# Mutating a nanobody against a DUF4145 domain-containing protein

The target is a DUF4145 domain-containing protein from Pseudomonadota: MEISKLDVATRQLESAIALHFSGGDYLAVVTLAGAAEEILGKLLQRTGKRAMIDHLIDLDRELTGGRPFEIIRQEINGVRNSLKHANDPNEDKIVVEPGEAIAMLGRAVVNYVSLTESATPAMVRVYRQLMKLHPDVAR

The starting nanobody, numbered sequentially along its chain: QLQLVESGGGLVQAGGSLRLSCTASGSTAVMGWFRQGPGKEREFVAVIYSSTGSTYYVDSVKGRFTISRDNAKNTLYLQMNSLKSEDTAVYYCAAVLSYFSPKIYWGKGTRVTVSS

Predicted complex (target, then binder):
Amino acid sequence: MEISKLDVATRQLESAIALHFSGGDYLAVVTLAGAAEEILGKLLQRTGKRAMIDHLIDLDRELTGGRPFEIIRQEINGVRNSLKHANDPNEDKIVVEPGEAIAMLGRAVVNYVSLTESATPAMVRVYRQLMKLHPDVAR
Amino acid sequence: QLQLVESGGGLVQAGGSLRLSCTASGSTAVMGWFRQGPGKEREFVAVIYSSTGSTYYVDSVKGRFTISRDNAKNTLYLQMNSLKSEDTAVYYCAAVLSYFSPKIYWGKGTRVTVSS
């Protein structure tokens, strides 16, 4: 099967949203939504636009007075990366809050909407949940 | 709305120690300390990431200050040792609630005065 990167990320994101709202494993949601978020972010950046990760890097630089881009990226994606890899021999256990799932879904949806100028009904549900959780974000 | 309440500031002699605390009203993804000295801009001191436990410090405090947190209590600490007059400042707690919400929340600050 030949499939576009946009279609890969769209299917991953829609599947992650379905899993999330069916009460599925939120660790699986983080991993699947994280894959979609990264693909959509890179596709968005190819068009010269800013992805959610770019905004988060700017936030971290404001918070820390500036650090190398890759160090910031590793911190911001730390949970997602720890769910995929076991490269650090001192990392035996990790803490993952349920809020990581909806946050990663939100990052992916923002990238998708920025890239395509559209949203699916499932993505609208994610947005509505986030507005309930973070009512002051609507700016 | 996330709220941050600092405590533990005071007057201390140079070479002394002080421990600051900051209690958050809810869970956070990142917490940190900033300070503003007399006539200076607010500057970064230290940060801790909740999920990884990673820490990062401004160079002028490395080896002297230790940031830590108790996730169960939503409480951030700053252990300040070998204090210098240059450490005199109002210390602010800062937090990021979630990576979807790229906003920094600030406490009201606690004053630290280091006397010679």
């Amino acid at each position: 099967m030949e499939i576009s990167k946009l279609d890969v990320a769209t299917r991953q994101l829609e599947s992650a949203i379905a899993l999330h709202f069916s009460g599925g494993d939120y660790l699986a949601v983080v991993t699947l939504a994280g894959a979609a978020e990264e693909i959509l972010g890179k596709l968005l950046q190819r068009t010269g636009k800013r992805a959610m990760i770019d905004h988060l890097i700017d936030l971290d630089r404001e918070l820390t007075g500036g650090r190398p881009f890759e160090i910031i990226r590793q911190e911001i994606n730390g949970v997602r990366n720890s769910l995929k890899h076991a490269n650090d021999p001192n990392e035996d256990k990790i803490v993952v809050e349920p809020g990581e799932a909806i946050a990663m879904l939100g990052r992916a949806v923002v990238n998708y909407v920025s890239l395509t100028e559209s949203a699916t009904p499932a993505m609208v549900r994610v947005y509505r949940q986030l507005m309930k959780l973070h009512p002051d974000v609507a700016r | 709305q996330l709220q941050l309440v600092e405590s533990g500031g005071g007057l201390v002699q140079a070479g002394g120690s002080l421990r600051l605390s900051c209690t958050a009203s809810g869970s956070t993804a990142v917490m940190g300390w900033f300070r503003q000295g007399p006539g200076k801009e607010r500057e970064f001191v230290a940060v801790i990431y909740s999920s990884t436990g990673s820490t990062y410090y401004v160079d002028s405090v490395k080896g002297r200050f230790t940031i830590s947190r108790d996730n169960a209590k939503n409480t951030l600490y700053l252990q300040m040792n070998s204090l210098k007059s240059e450490d005199t400042a109002v210390y602010y707690c800062a937090a990021v609630l979630s990576y979807f919400s790229p906003k920094i929340y600030w406490g009201k600050g606690t004053r630290v005065t280091v006397s010679s």

Every structure and outcome here comes from computation rather than measurement.

## Trial 1: T to Q at position 52, V to I at 96, S to T at 98, F to D at 100

This variant is predicted to bind less tightly than the starting design, which remains our template. Originally, binder T52 hydrogen-bonds to target E75, V96 touches target L59, S98 makes little contact, and F100 rests against target G106, L130 and M131. The variant cannot be placed reliably. A charge in F100's greasy site is a plausible culprit, but the mutations cannot be separated.

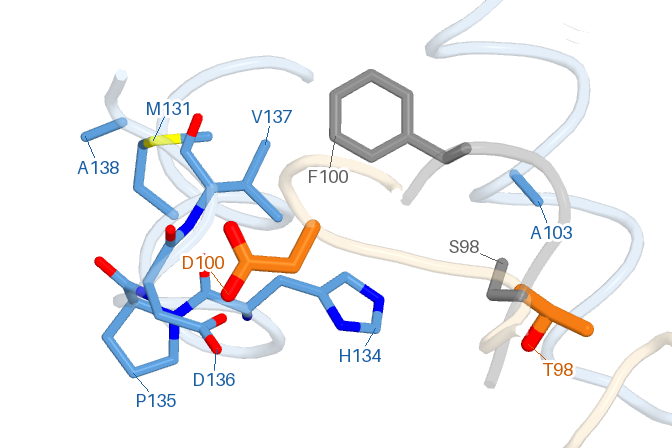
F to D at position 100 and S to T at 98, overlaid on the earlier pose near target M131 and H134, with old side chains gray, new ones orange and the target blue. Here and below, any dashes link polar atoms that lie close in one sampled model; the text counts only contacts that most of the models share.

## Trial 2: Y to W at position 56

With this mutation, predicted binding stays flat, so the template stands. The tyrosine lies against target T64 and R67, the tryptophan against R67 alone. Either aromatic ring seems acceptable.

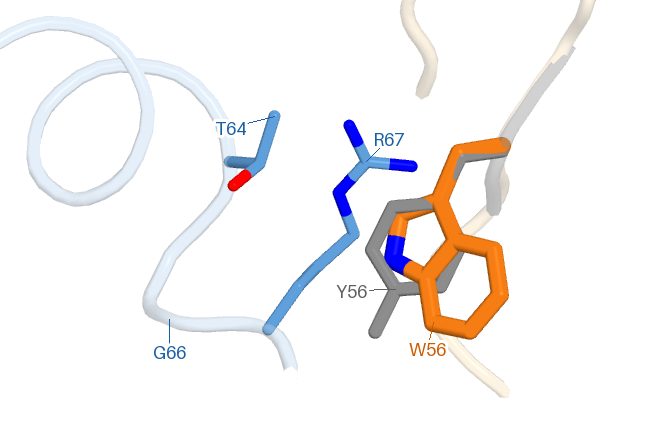
Y to W at position 56, beside target T64 and R67.

## Trial 3: P to N at position 102

For predicted binding, this mutation is severely detrimental. Proline nestles against target L56 and L59, whereas the asparagine variant finds no convincing fit. Leucine side chains offer an amide no hydrogen bonds, which may explain the loss.

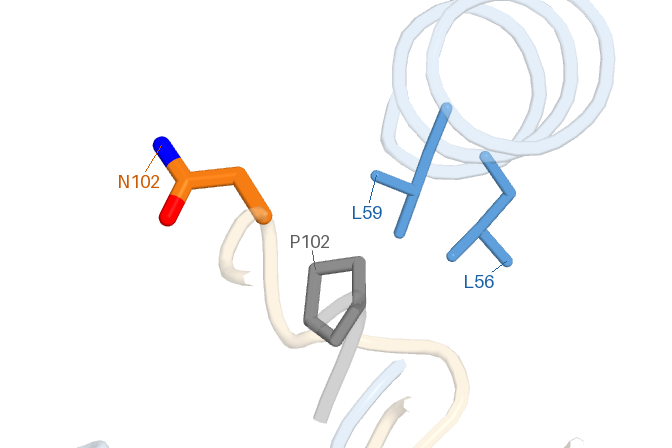
P to N at position 102, beside target L56 and L59.

## Trial 4: Y to W at position 56, P to L at 102

This pair improves predicted binding and becomes the template. Binder L102 trades proline's contact with target L59 for M52 and H55 while keeping L56, and binder S98 gains a hydrogen bond to target H134. Tryptophan again touches only target R67. Since it was neutral alone, leucine probably drives the gain by extending nonpolar contact along the target helix.

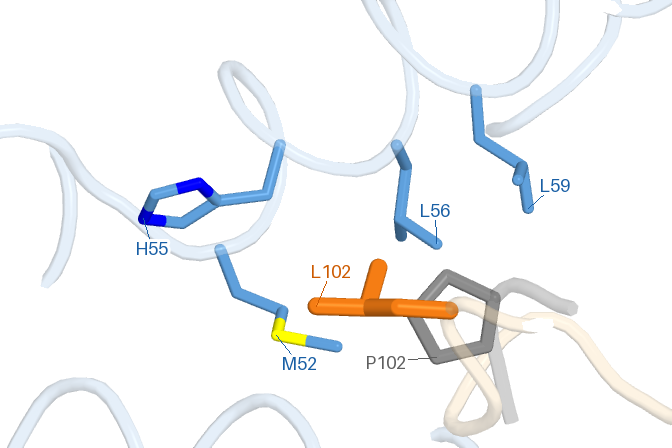
P to L at position 102, with target M52, H55, L56 and L59.

## Trial 5: S to Y at position 54, I to D at 104

The variant is expected to bind far less tightly than the template, and its position on the target is uncertain. Binder S54 had hydrogen-bonded to target E75, while I104 lay against target L59, E62 and L63. Tyrosine may crowd the first site, or aspartate may sit badly among leucines and a like charge.

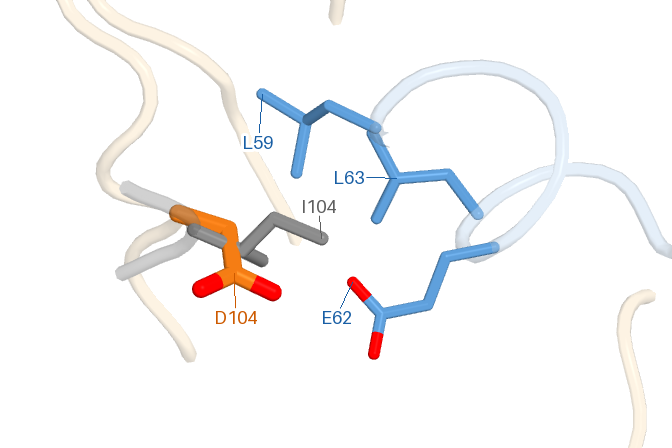
I to D at position 104, near target L59, E62 and L63.

## Trial 6: V to I at position 30, S to K at 51, S to H at 54, I to K at 104

Apply these together and computed binding drops steeply, leaving no trustworthy arrangement. In the template, V30 touches target L63 and S51 only grazes the target. Both positions from trial 5 change again, so disturbing the bond to target E75 or putting charge beside the target's leucines could be responsible.

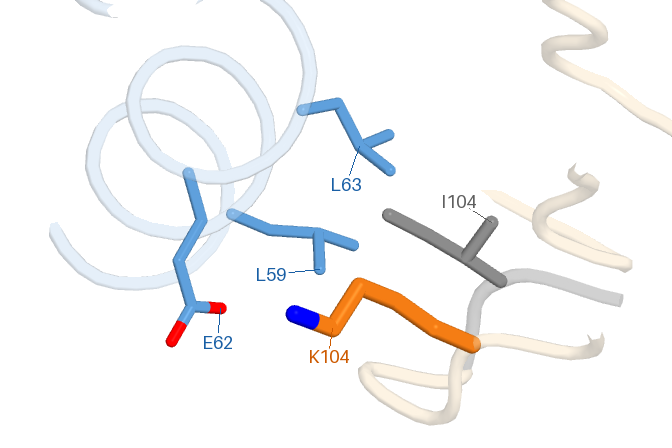
I to K at position 104, near target L59, E62 and L63.

## Trial 7: A to Y at position 29

This mutation is predicted to be beneficial and joins the template. Alanine made no lasting contact, but tyrosine reaches target L59, plausibly covering more nonpolar surface.

The interface also adjusts elsewhere. Binder S51 gains a hydrogen bond to target E100, and W56 picks up target T64 and P68. Meanwhile, binder V47, Y49 and L97 lose contacts with target T64, R67 and H134, respectively.

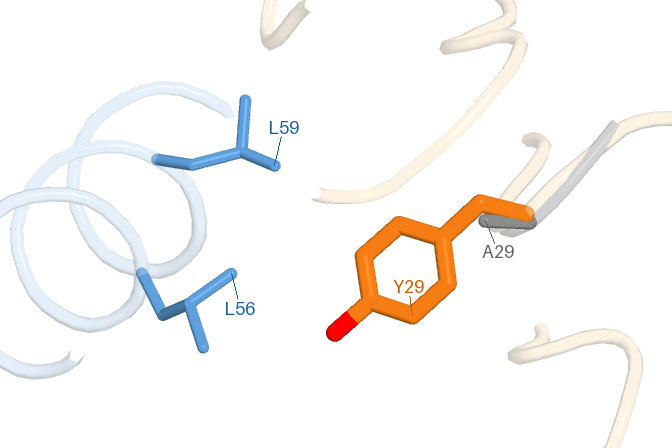
A to Y at position 29, near target L56 and L59, with the old binder overlaid on the new pose.

## Trial 8: S to V at position 51, K to R at 103

These mutations do essentially nothing to modelled binding and are set aside. Valine replaces serine's hydrogen bond to target E100 with packing against E97 and E100, perhaps an even trade. Binder K103 had no consistent partner, and arginine lands near the similarly charged target R139.

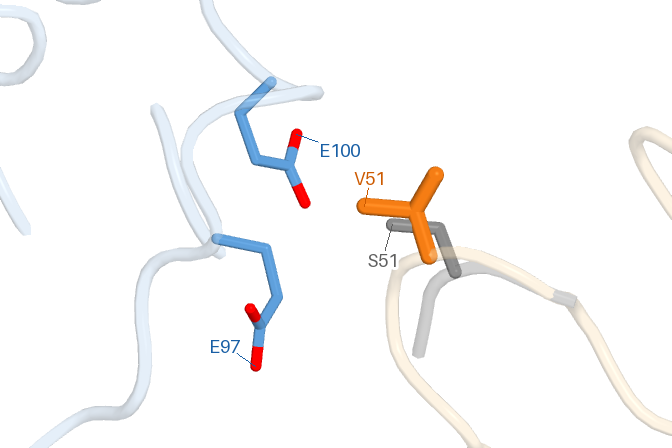
S to V at position 51, beside target E97 and E100.

## Trial 9: K to R at position 103

This variant is predicted to bind about as tightly as the template, which stays. Neither side chain holds a contact with the target here, suggesting that the position contributes little.

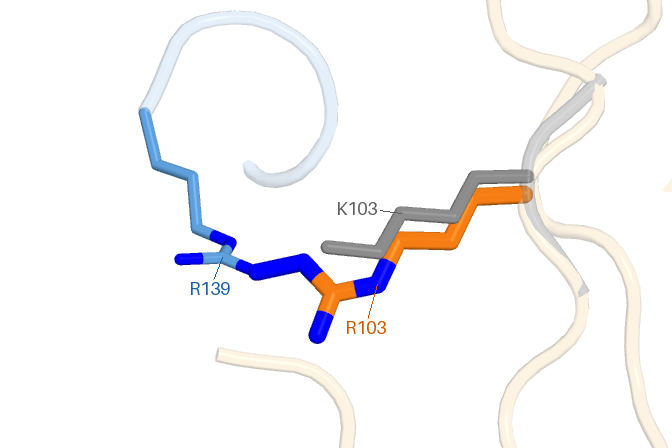
K to R at position 103, with target R139.

## Trial 10: G to Y at position 26, F to N at 100

With this pair, predicted binding goes down. Tyrosine reaches target P135, where glycine had no stable contact. However, binder F100 lay against target L130, M131, H134 and V137, and asparagine retains only L130. Losing the ring probably outweighs the new contact, consistent with trial 1.

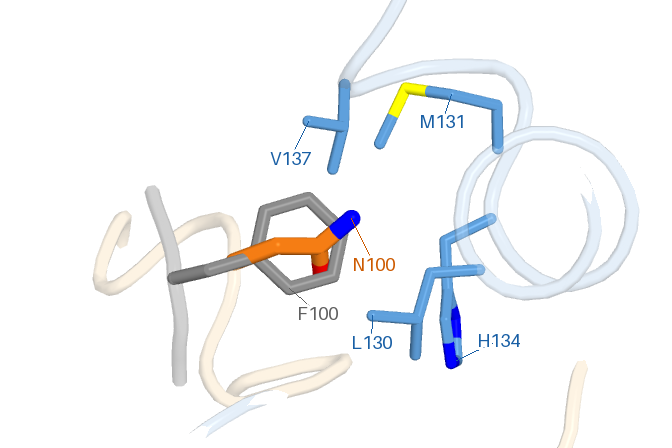
F to N at position 100, among target L130, M131, H134 and V137.

## Trial 11: S to L at position 51, W to E at 56

The combination is highly detrimental to computed binding, and no dependable complex emerges. Leucine cannot make serine's hydrogen bond to target E100, though trial 8 tolerated that loss. Suspicion therefore leans toward glutamate, which replaces a broad ring spanning target T64, R67, P68 and I71.

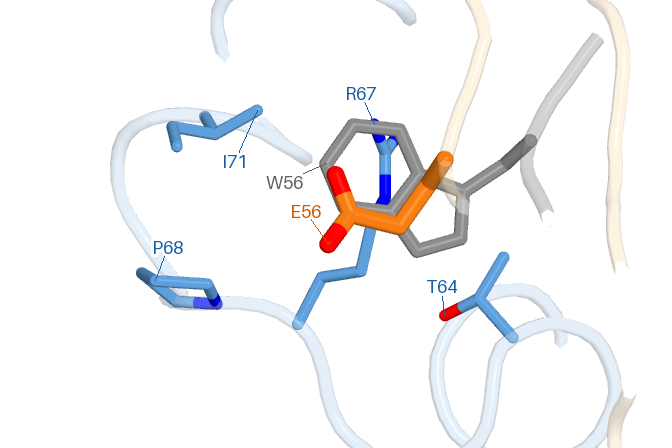
W to E at position 56, with target T64, R67, P68 and I71.

## Trial 12: S to E at position 54, W to E at 56, L to Q at 97, L to S at 102

This set greatly reduces predicted binding and leaves the pose unresolved. Binder W56 disappears again, along with L97, which touched target D136, and L102, which touched target H55 and L59. Glutamate at position 54 could also repel serine's former partner, target E75. Any of these might contribute.

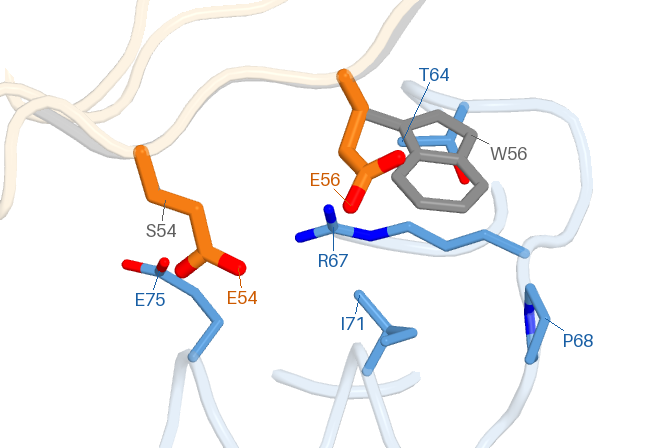
W to E at position 56 and S to E at 54, overlaid on the earlier pose near target R67, I71 and E75.

## Trial 13: Y to V at position 29, T to K at 52, S to N at 54, S to Y at 98

The variant is expected to bind less tightly than the template. Some contacts look attractive: binder K52 swaps threonine's bond to target E75 for a salt bridge with E91, N54 keeps the bond to target E75, and Y98 adds target A103 and L130 to H134.

But the pose shifts. Binder position 29 loses target L59, S51 loses its bond to target E100, and W56 slips off target T64 and P68. The new contacts apparently fail to compensate.

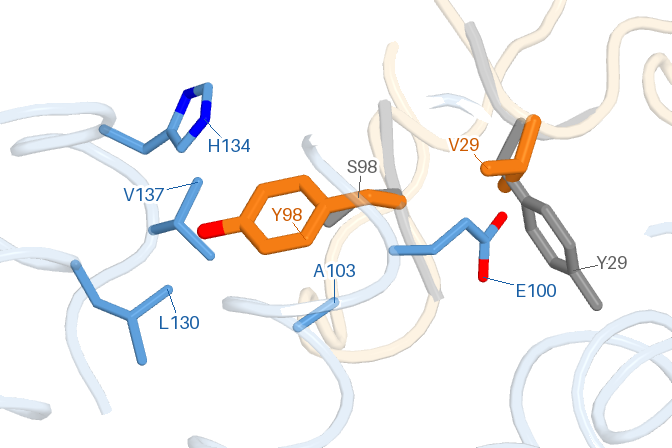
S to Y at position 98 and Y to V at 29, near target E100, A103, L130 and H134, with the old binder overlaid on the new pose.

## Trial 14: S to V at position 51, L to P at 97, S to N at 101, I to T at 104

With these mutations, predicted binding rises sharply, and all four enter the template. Binder position 97 exchanges contact with target D136 for a backbone hydrogen bond to H134. Binder S27 now hydrogen-bonds to the backbone of target L133 and rests against L133 and H134. Proline may steady its loop in a useful shape, although no trial isolates it.

Binder V51 leans on target G99 and E100 in place of serine's hydrogen bond, and position 101 still only brushes target V137. Binder F100 loses target V137, and T104 gives up most of isoleucine's contact with target L59, E62 and L63, so that packing seems dispensable here.

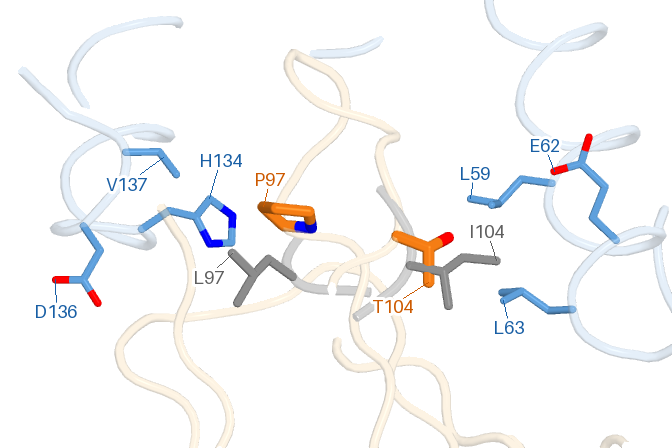
I to T at position 104 and L to P at 97, with target L59, L63, H134 and D136.

## Trial 15: Y to D at position 99

For modelled binding, this mutation is strongly detrimental. Tyrosine fits against target M52, L56, A103 and R107, while the aspartate variant has no reliable placement. Any attraction to target R107 apparently cannot replace a large ring bridging the helices.

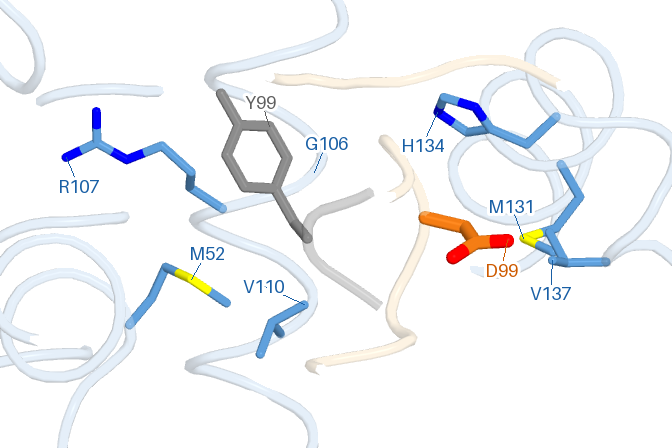
Y to D at position 99, overlaid on the earlier pose near target M52, G106 and R107.

## What this target wants

The best design comes from trial 14, retains the mutations of trials 4 and 7, and is predicted to bind far better than the start: QLQLVESGGGLVQAGGSLRLSCTASGSTYVMGWFRQGPGKEREFVAVIYSVTGSTWYVDSVKGRFTISRDNAKNTLYLQMNSLKSEDTAVYYCAAVPSYFNLKTYWGKGTRVTVSS

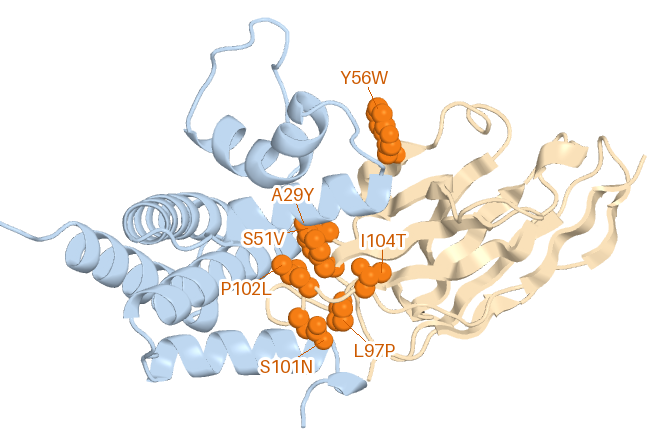
The final complex, with the target pale blue, the binder pale orange and side chains that differ from the start as orange spheres.

The predictions favor aromatic and nonpolar side chains against the target's helices. Binder Y29, Y99 and L102 cover the patch around target M52, L56 and L59. Binder F100 meets target V109, V110, Y127 and L130, while an aromatic at position 56 lies over target R67 and its neighbors.

Hydrogen bonds surround this core in the favored design. Small polar T52 and S54 on the binder engage target E75, Y49 engages target D60, and binder positions 27, 28 and 97 make backbone bonds to target H134.

The predictions disfavor aspartate at binder position 99 and asparagine at 102. Less directly, combined mutations caution against replacing the rings at 56 and 100 with small polar or acidic groups, putting a bulky ring at 54, or placing charge at 104.